# Designing a minibinder for a STAS/SEC14 domain-containing protein from Cytophagales

Target sequence: MILYQKPYLTIEHDESLSCLIQRWKGFATSDQFREGIKQSVLYFEEKKINKLISDTKDFAVVKKDDTDWVASHATPIMVKNGLKYMAFILPTNVFTQVSVNNFKSKADDILQIQYFDDYSKAIHWLSSL

Starting binder: MLENIELVKLEKDEEYGYYEFEFKATHNGKNFAILFVTDLDIESAEVQMVEVEEGEEINAEEMELIDYDDYDLDEDEVVEQLKELAKEIIEEL

Structure prediction before any mutation:
Amino acid sequence: MILYQKPYLTIEHDESLSCLIQRWKGFATSDQFREGIKQSVLYFEEKKINKLISDTKDFAVVKKDDTDWVASHATPIMVKNGLKYMAFILPTNVFTQVSVNNFKSKADDILQIQYFDDYSKAIHWLSSL
Amino acid sequence: MLENIELVKLEKDEEYGYYEFEFKATHNGKNFAILFVTDLDIESAEVQMVEVEEGEEINAEEMELIDYDDYDLDEDEVVEQLKELAKEIIEEL
């Protein structure tokens, strides 16, 4: 079920998997990025969700301050509300991979994070849990 | 402000409506690899910078995005500098 839709972000809820799915594409400003993360936090507060897919394969840029903010602020709230397993579909852009790696190093101790290069592999892993 | 700015790569994504610029530049004797992403009007933009050695390729597993204060740089000033340059580059195409 699509819960949120912008040119740069679609957020879906898969009830059967208890999973929130973020599909990031193209360019978002810092403010747009943080708005999308805040929406995701609200869905963790409202729904019974313990899994997250963050698909950043085609996402152009995420700056350091924004990944730091997600790790220090948004992620703890989502974990408090049930998040246990996160699949990251890695961006193809090497600069953006640096940002995603910095996030994992800061969040890896409060939830289980795994990287994938393919959406189907991420779904397979989360379905096995 | 950045110095010795060199355009390495420019891509336009028509499906999602943005430009992606890769630059090299220097500041205070240090070298940077830069990703600069803009909307098509170059009104909104975001920047990522990594310190590199001369001739070095980015390695996502071993490198970190810079903290601008550590390099005596102001992110907003860098963005405005690169916007002006990006507009000039696009006008010449």
């Amino acid at each position: 079920m699509i819960l949120y839709q912008k040119p740069y972000l679609t957020i879906e809820h898969d009830e059967s998997l208890s999973c929130l799915i973020q599909r990031w594409k193209g360019f978002a400003t810092s403010d747009q990025f943080r708005e999308g993360i805040k929406q995701s936090v609200l869905y963790f507060e409202e729904k019974k969700i313990n899994k997250l897919i963050s698909d950043t394969k085609d996402f152009a840029v995420v700056k350091k301050d924004d990944t730091d903010w997600v790790a220090s602020h948004a992620t703890p709230i989502m974990v408090k509300n049930g998040l246990k397993y996160m699949a990251f579909i890695l961006p193809t852009n090497v600069f953006t991979q640096v940002s995603v790696n910095n996030f994992k190093s800061k969040a890896d101790d409060i939830l289980q994070i795994q990287y994938f290069d393919d959406y189907s592999k991420a779904i397979h892993w989360l379905s096995s849990l | 402000m950045l110095e010795n700015i060199e355009l390495v790569k420019l891509e336009k994504d028509e499906e999602y409506g943005y430009y992606e610029f890769e630059f090299k530049a220097t500041h205070n004797g240090k070298n940077f690899a830069i990703l600069f992403v803009t909307d098509l009007d170059i009104e909104s933009a975001e920047v990522q910078m990594v310190e590199v050695e001369e001739g070095e390729e980015i390695n996502a597993e071993e490198m970190e995005l810079i903290d601008y204060d550590d390099y005596d740089l102001d992110e907003d000033e860098v963005v405005e500098q690169l916007k002006e340059l990006a507009k000039e580059i696009i006008e010449e195409l």

All structures and effects described here are predictions from a structural model and have not been verified by measurement.

Trial 1. Carrying I34->R/Q48->I/L65->Y, the binder is predicted to bind far more weakly than the starting design, our first incumbent. No reliable complex emerges, so we can only ask what was given up. The binder's Q48, on strand 4, lies against the target's V61, V62 and F95 and hydrogen-bonds to the V62 backbone and to S99, bonds an isoleucine side chain cannot make. Binder L65 rests on the target's K64, V98 and S99, while binder I34 only grazes F95. Losing the glutamine is a plausible cause, but the changes cannot be separated.

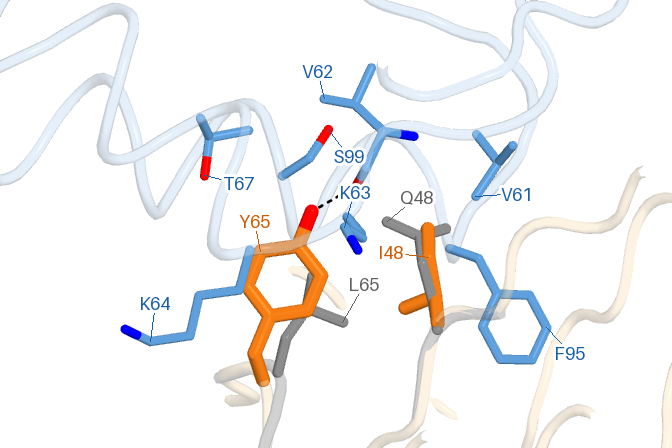
L65->Y and Q48->I near the target's V61, V62, K64, F95 and S99, with old side chains gray, new ones orange and target residues blue. These views use one predicted model apiece and draw its polar contacts as dashes; the text counts only contacts that most of the models share.

Trial 2. Following Q48->R, the modelled complex shows greatly impaired binding. Again the binder finds no dependable placement, and this time one change is responsible. Glutamine's amide can both donate and accept hydrogen bonds, whereas arginine is longer, charged and only a donor. The site among the target's V61, V62, F95 and S99 probably needs a close match in both size and bonding pattern.

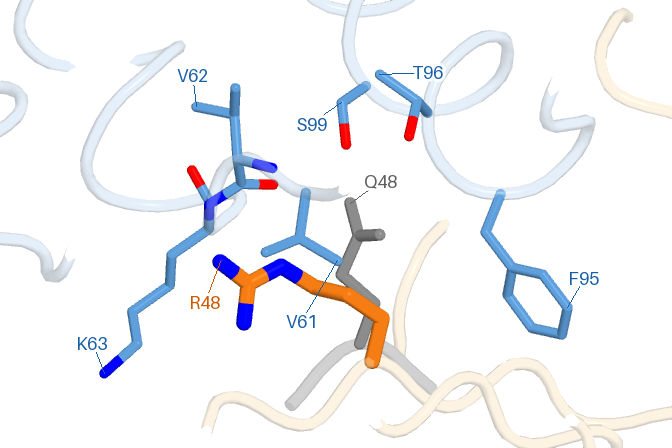
Q48->R with the target's V61, V62, F95 and S99.

Trial 3. A33->R leaves predicted affinity about as it is. This position on binder strand 3 contacts the target's F95 with either side chain. There seems to be room for a long residue, but nothing is gained, and the incumbent keeps A33.

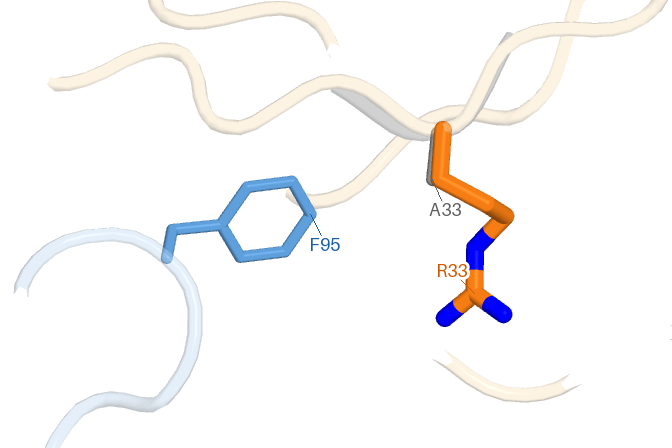
A33->R beside the target's F95.

Trial 4. According to the model, E20->K/E46->D/A60->N sharply decreases binding. The variant has no trustworthy bound structure. In the incumbent, binder E20 hydrogen-bonds to the target's N93, and binder E46 lies across the target's F27, T29, S30 and V61, bonding to the S30 backbone. The binder's A60 sits against the target's Q97 and V98, with its own backbone bonded to N101. Reversing a charge, shortening a reach and enlarging a small residue could each do harm.

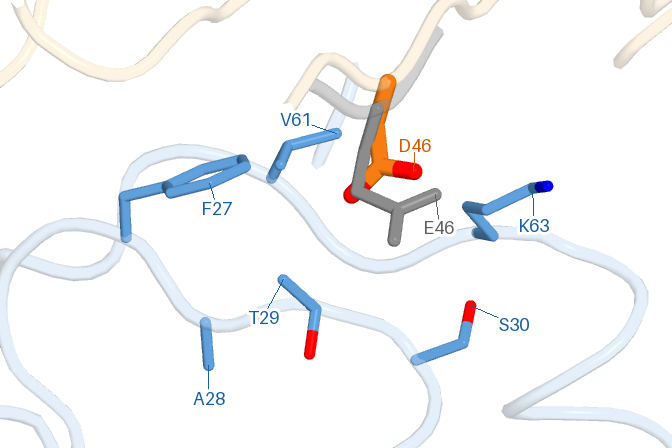
E46->D with the target's F27, T29, S30 and V61.

Trial 5. With T38->S, the binder is predicted to bind better than the incumbent. Serine removes a methyl group on binder strand 3, and both residues merely brush the target's F27, so the contacts do not explain the gain. This design becomes the incumbent.

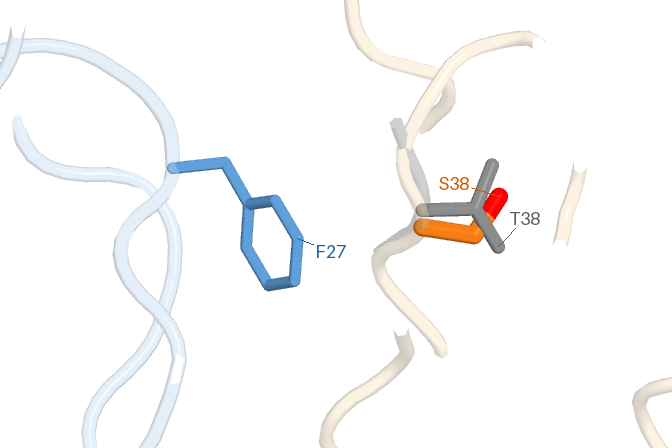
T38->S near the target's F27.

Trial 6. After Y18->V/D39->Y/L65->V, the complex is expected to be much weaker. The model cannot place the binder with confidence. Binder Y18, on strand 2, covers the target's G26, F27 and A60, a span that valine is probably too small to match. The other changes put a bulky ring where binder D39 meets F27 and shorten the leucine resting on the target's K64, V98 and S99. Any of them may contribute.

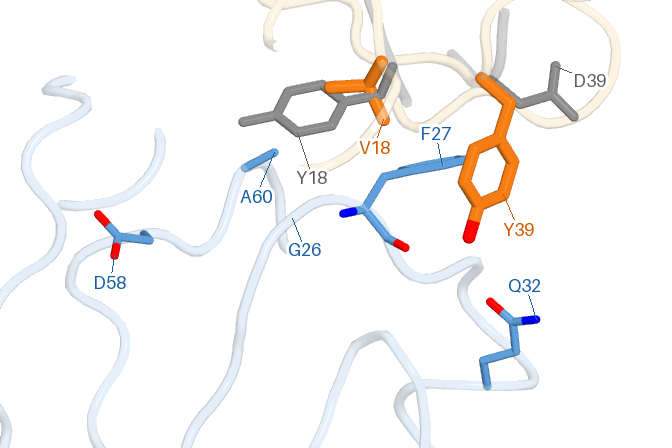
D39->Y and Y18->V near the target's G26, F27 and A60, with the variant laid onto the earlier design's pose.

Trial 7. A45->L/A60->Y/E64->V greatly weakens predicted affinity. No convincing complex remains. Binder A45 and E64 have only glancing contact with the target's F27 and V98, respectively, whereas binder A60 is firmly engaged with Q97, V98 and N101. Crowding by the tyrosine is a reasonable suspicion, though it is not tested alone.

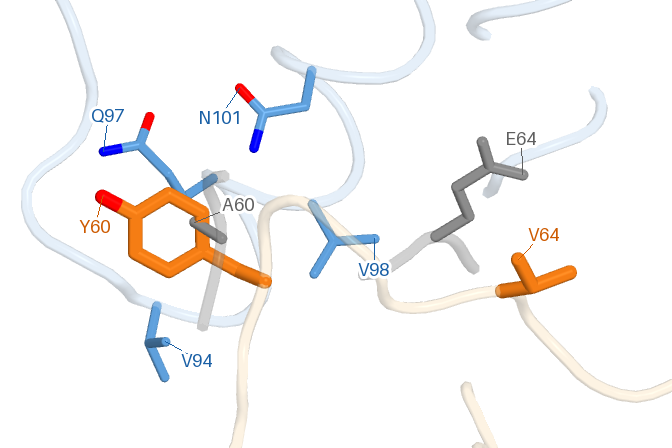
A60->Y and E64->V with the target's V94, Q97, V98 and N101.

Trial 8. In the model, S44->E leaves binding essentially unaffected. Serine in this binder loop contacts the target's F27, and the longer glutamate also reaches T29. An added contact need not mean added affinity, and S44 stays.

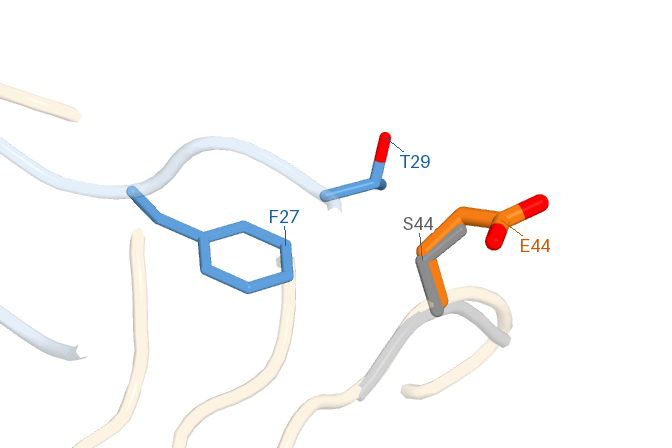
S44->E beside the target's F27 and T29.

Trial 9. Carrying A60->L, the binder is heavily impaired in predicted binding. Leucine keeps contact with the target's Q97 and V98 and adds V94, but the backbone hydrogen bond to N101 disappears. Elsewhere, binder E22 leaves the target's F95 and binder Q48 no longer rests on V62, while binder E46 gains a salt bridge to K63. The larger side chain seems to prop the loop away and shift the whole interface. That reading also fits the asparagine and tyrosine variants in trials 4 and 7.

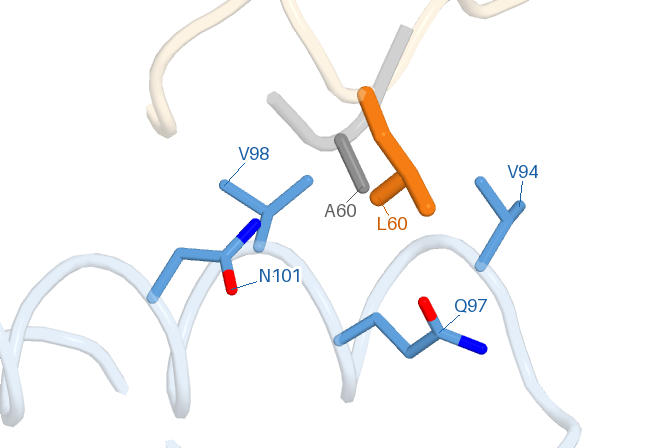
A60->L with the target's V94, Q97, V98 and N101.

Trial 10. Following L35->N/I58->V/E64->N, the complex shows improved binding in the model. On binder strand 3, L35 lay against the target's V61 and F95. Asparagine gives up V61, keeps F95 and hydrogen-bonds to the backbone of the target's A60. Binder V58 retains the isoleucine's contacts with V94 and F95, and binder position 64 still only skims V98. An amide that satisfies an exposed backbone group is an attractive explanation, although the gain belongs to the set. All three changes enter the incumbent.

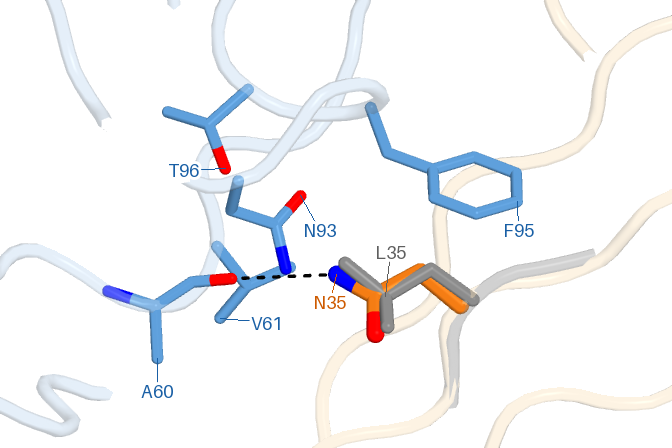
L35->N with the target's A60, V61 and F95.

Trial 11. E14->D/Y16->D improves predicted affinity. Binder Y16, in a loop, leaned on the target's K25, and aspartate keeps that contact while adding a salt bridge. Binder position 14 has no lasting contact with the target before or after. Charge pairing with the lysine is the likelier source of the gain, but it is not isolated. Both changes are carried forward.

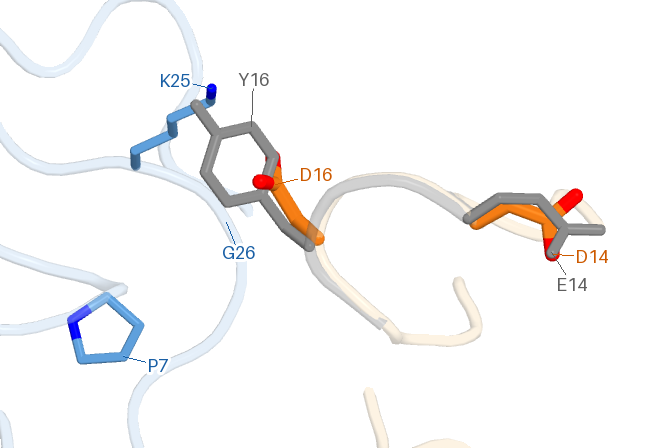
Y16->D and E14->D near the target's P7, K25 and G26.

Trial 12. According to the model, I66->E drastically decreases binding. The binder loses any well-defined position on the target. Since I66 makes only marginal contact with the target's K64, the contacts do not account for this. Perhaps the isoleucine supports the binder's own loop, which also carries L65. Placing an acid near a lysine is no guarantee of a gain.

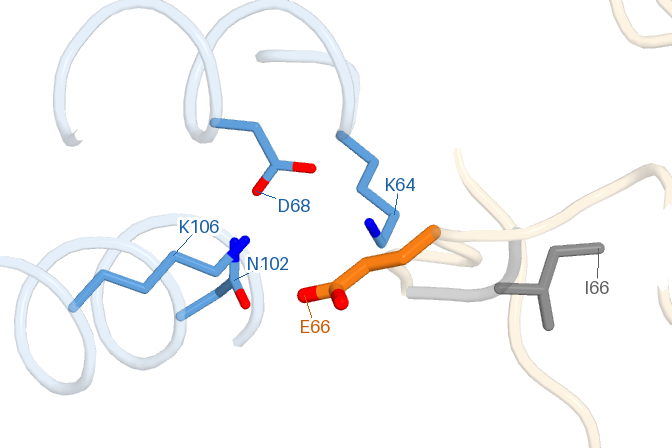
I66->E near the target's K64, D68, N102 and K106, with the variant laid onto the earlier design's pose.

Trial 13. With E15->Y/E20->K/Q48->F, the binder is expected to bind far less well than the incumbent. No credible complex is found. The changes remove the acid at binder position 15, which now forms a salt bridge with the target's K25, and the one at position 20, which bonds to N93. They also replace Q48, whose hydrogen bonds now include the target's F95 backbone, with a ring that cannot make such bonds. The loss cannot be assigned to any one change.

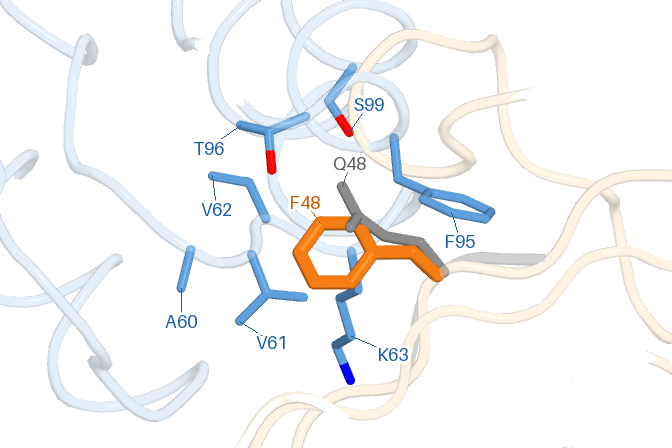
Q48->F among the target's V61, V62, F95 and S99, with the variant laid onto the earlier design's pose.

Trial 14. Following I34->H/Q48->I, the modelled complex shows impaired binding. Binder position 34 stays at the fringe of the target's F95. I48 contacts the target's V61, K63 and F95 but has none of the glutamine's hydrogen bonds. Binder N35 also loses its bond to the target's A60, and binder D39 and E46 leave F27 and V61, respectively. Binder L65 gains contact with the target's N102, while binder D67 comes close to the like-charged D65. Nonpolar contact at position 48 apparently cannot replace the polar anchoring, though H34 may play a part.

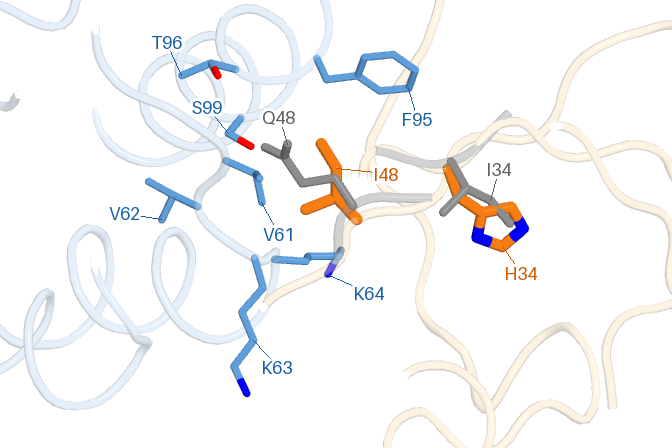
Q48->I and I34->H with the target's V61, V62, K63, F95 and S99.

Trial 15. E15->Q/D16->G/Q48->S severely weakens predicted affinity. Binder positions 15 and 16 lose their salt bridges to the target's K25 and make no persistent contact. S48 touches only the target's V61, and is presumably too short to reach the glutamine's bonding partners. Binder Y18 and N35 part from the target's A60, and binder V37 leaves V61, which N35 now contacts. The loop and the central strands both lose their hold, so the cost may well be shared.

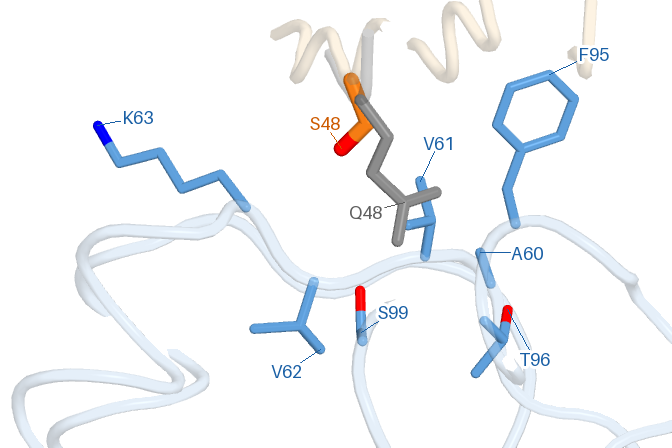
Q48->S with the target's A60, V61, V62, F95 and S99.

Trial 16. In the model, S38->V/A60->H/I66->L greatly decreases binding. The binder's placement becomes uncertain. Binder S38 and I66 only graze the target's F27 and K64, yet trials 5 and 12 show that both positions matter. Histidine also brings bulk to binder position 60, beside the target's Q97, V98 and N101. This agrees with the crowding inferred in trial 9 without proving it.

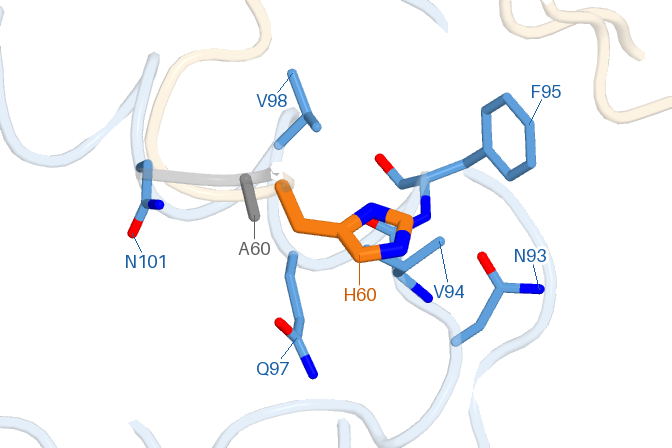
A60->H near the target's V94, Q97, V98 and N101, with the variant laid onto the earlier design's pose.

Trial 17. Carrying Q48->S/V58->F, the binder falls far below the incumbent in predicted binding. The model offers no reliable complex. Serine again removes the binder's well-connected amide, and phenylalanine may crowd the target's V94 and F95, which accommodate isoleucine or valine at binder position 58. Their separate effects are unknown.

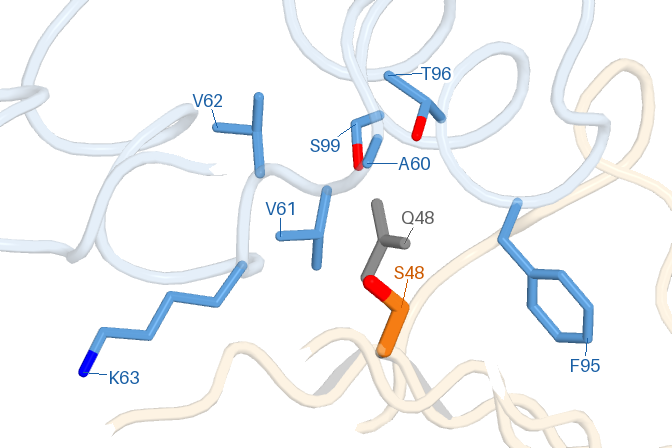
Q48->S among the target's V61, V62, F95 and S99, with the variant laid onto the earlier design's pose.

The best design is the incumbent from trial 11, carrying E14->D/Y16->D/L35->N/T38->S/I58->V/E64->N. It has a confidently modelled interface and is predicted to bind far better than the starting design.

Final binder: MLENIELVKLEKDDEDGYYEFEFKATHNGKNFAINFVSDLDIESAEVQMVEVEEGEEVNAEEMNLIDYDDYDLDEDEVVEQLKELAKEIIEEL

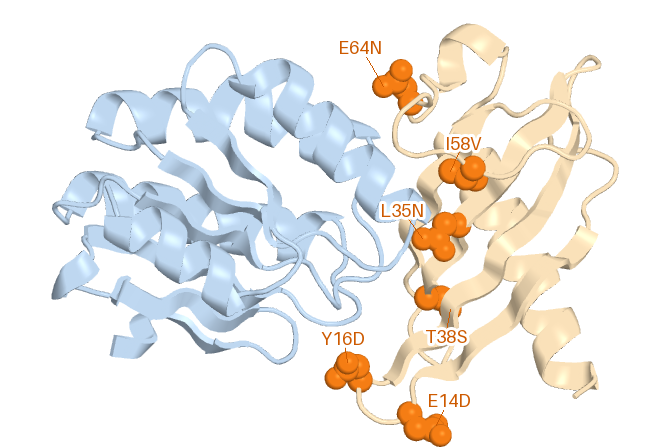
The whole final complex, with the target pale blue, the binder pale orange and side chains that differ from the start as orange spheres.

The predictions favor a binder that covers the target's F27, V61, F95 and V98 while hydrogen-bonding to the backbone nearby. Glutamine at binder position 48 is central, reaching the target's V62 and F95 backbones and S99, and every variant replacing it fares worse. Binder position 60 favors alanine, probably because a small residue lets the backbone reach the target's N101. Asparagine at binder position 35, bonded to the target's A60, and acids at positions 15 and 16, facing K25, belong to the best design, though none is tested alone.

Around this core, the model supports keeping binder Y18 and V37 over the target's F27, E46 bonded to S30, E20 bonded to N93, and modest aliphatic residues at positions 58 and 65 against V94, F95 and V98. The evidence for these comes only from contacts and combined changes. Binder position 38 prefers serine to threonine, while positions 33 and 44 tolerate the longer, charged residues tried, without benefit. The predictions argue against bulk at binder position 60, replacing the amide at 48 and putting an acid at 66, where even a slight contact with the target does not make a residue safe to change.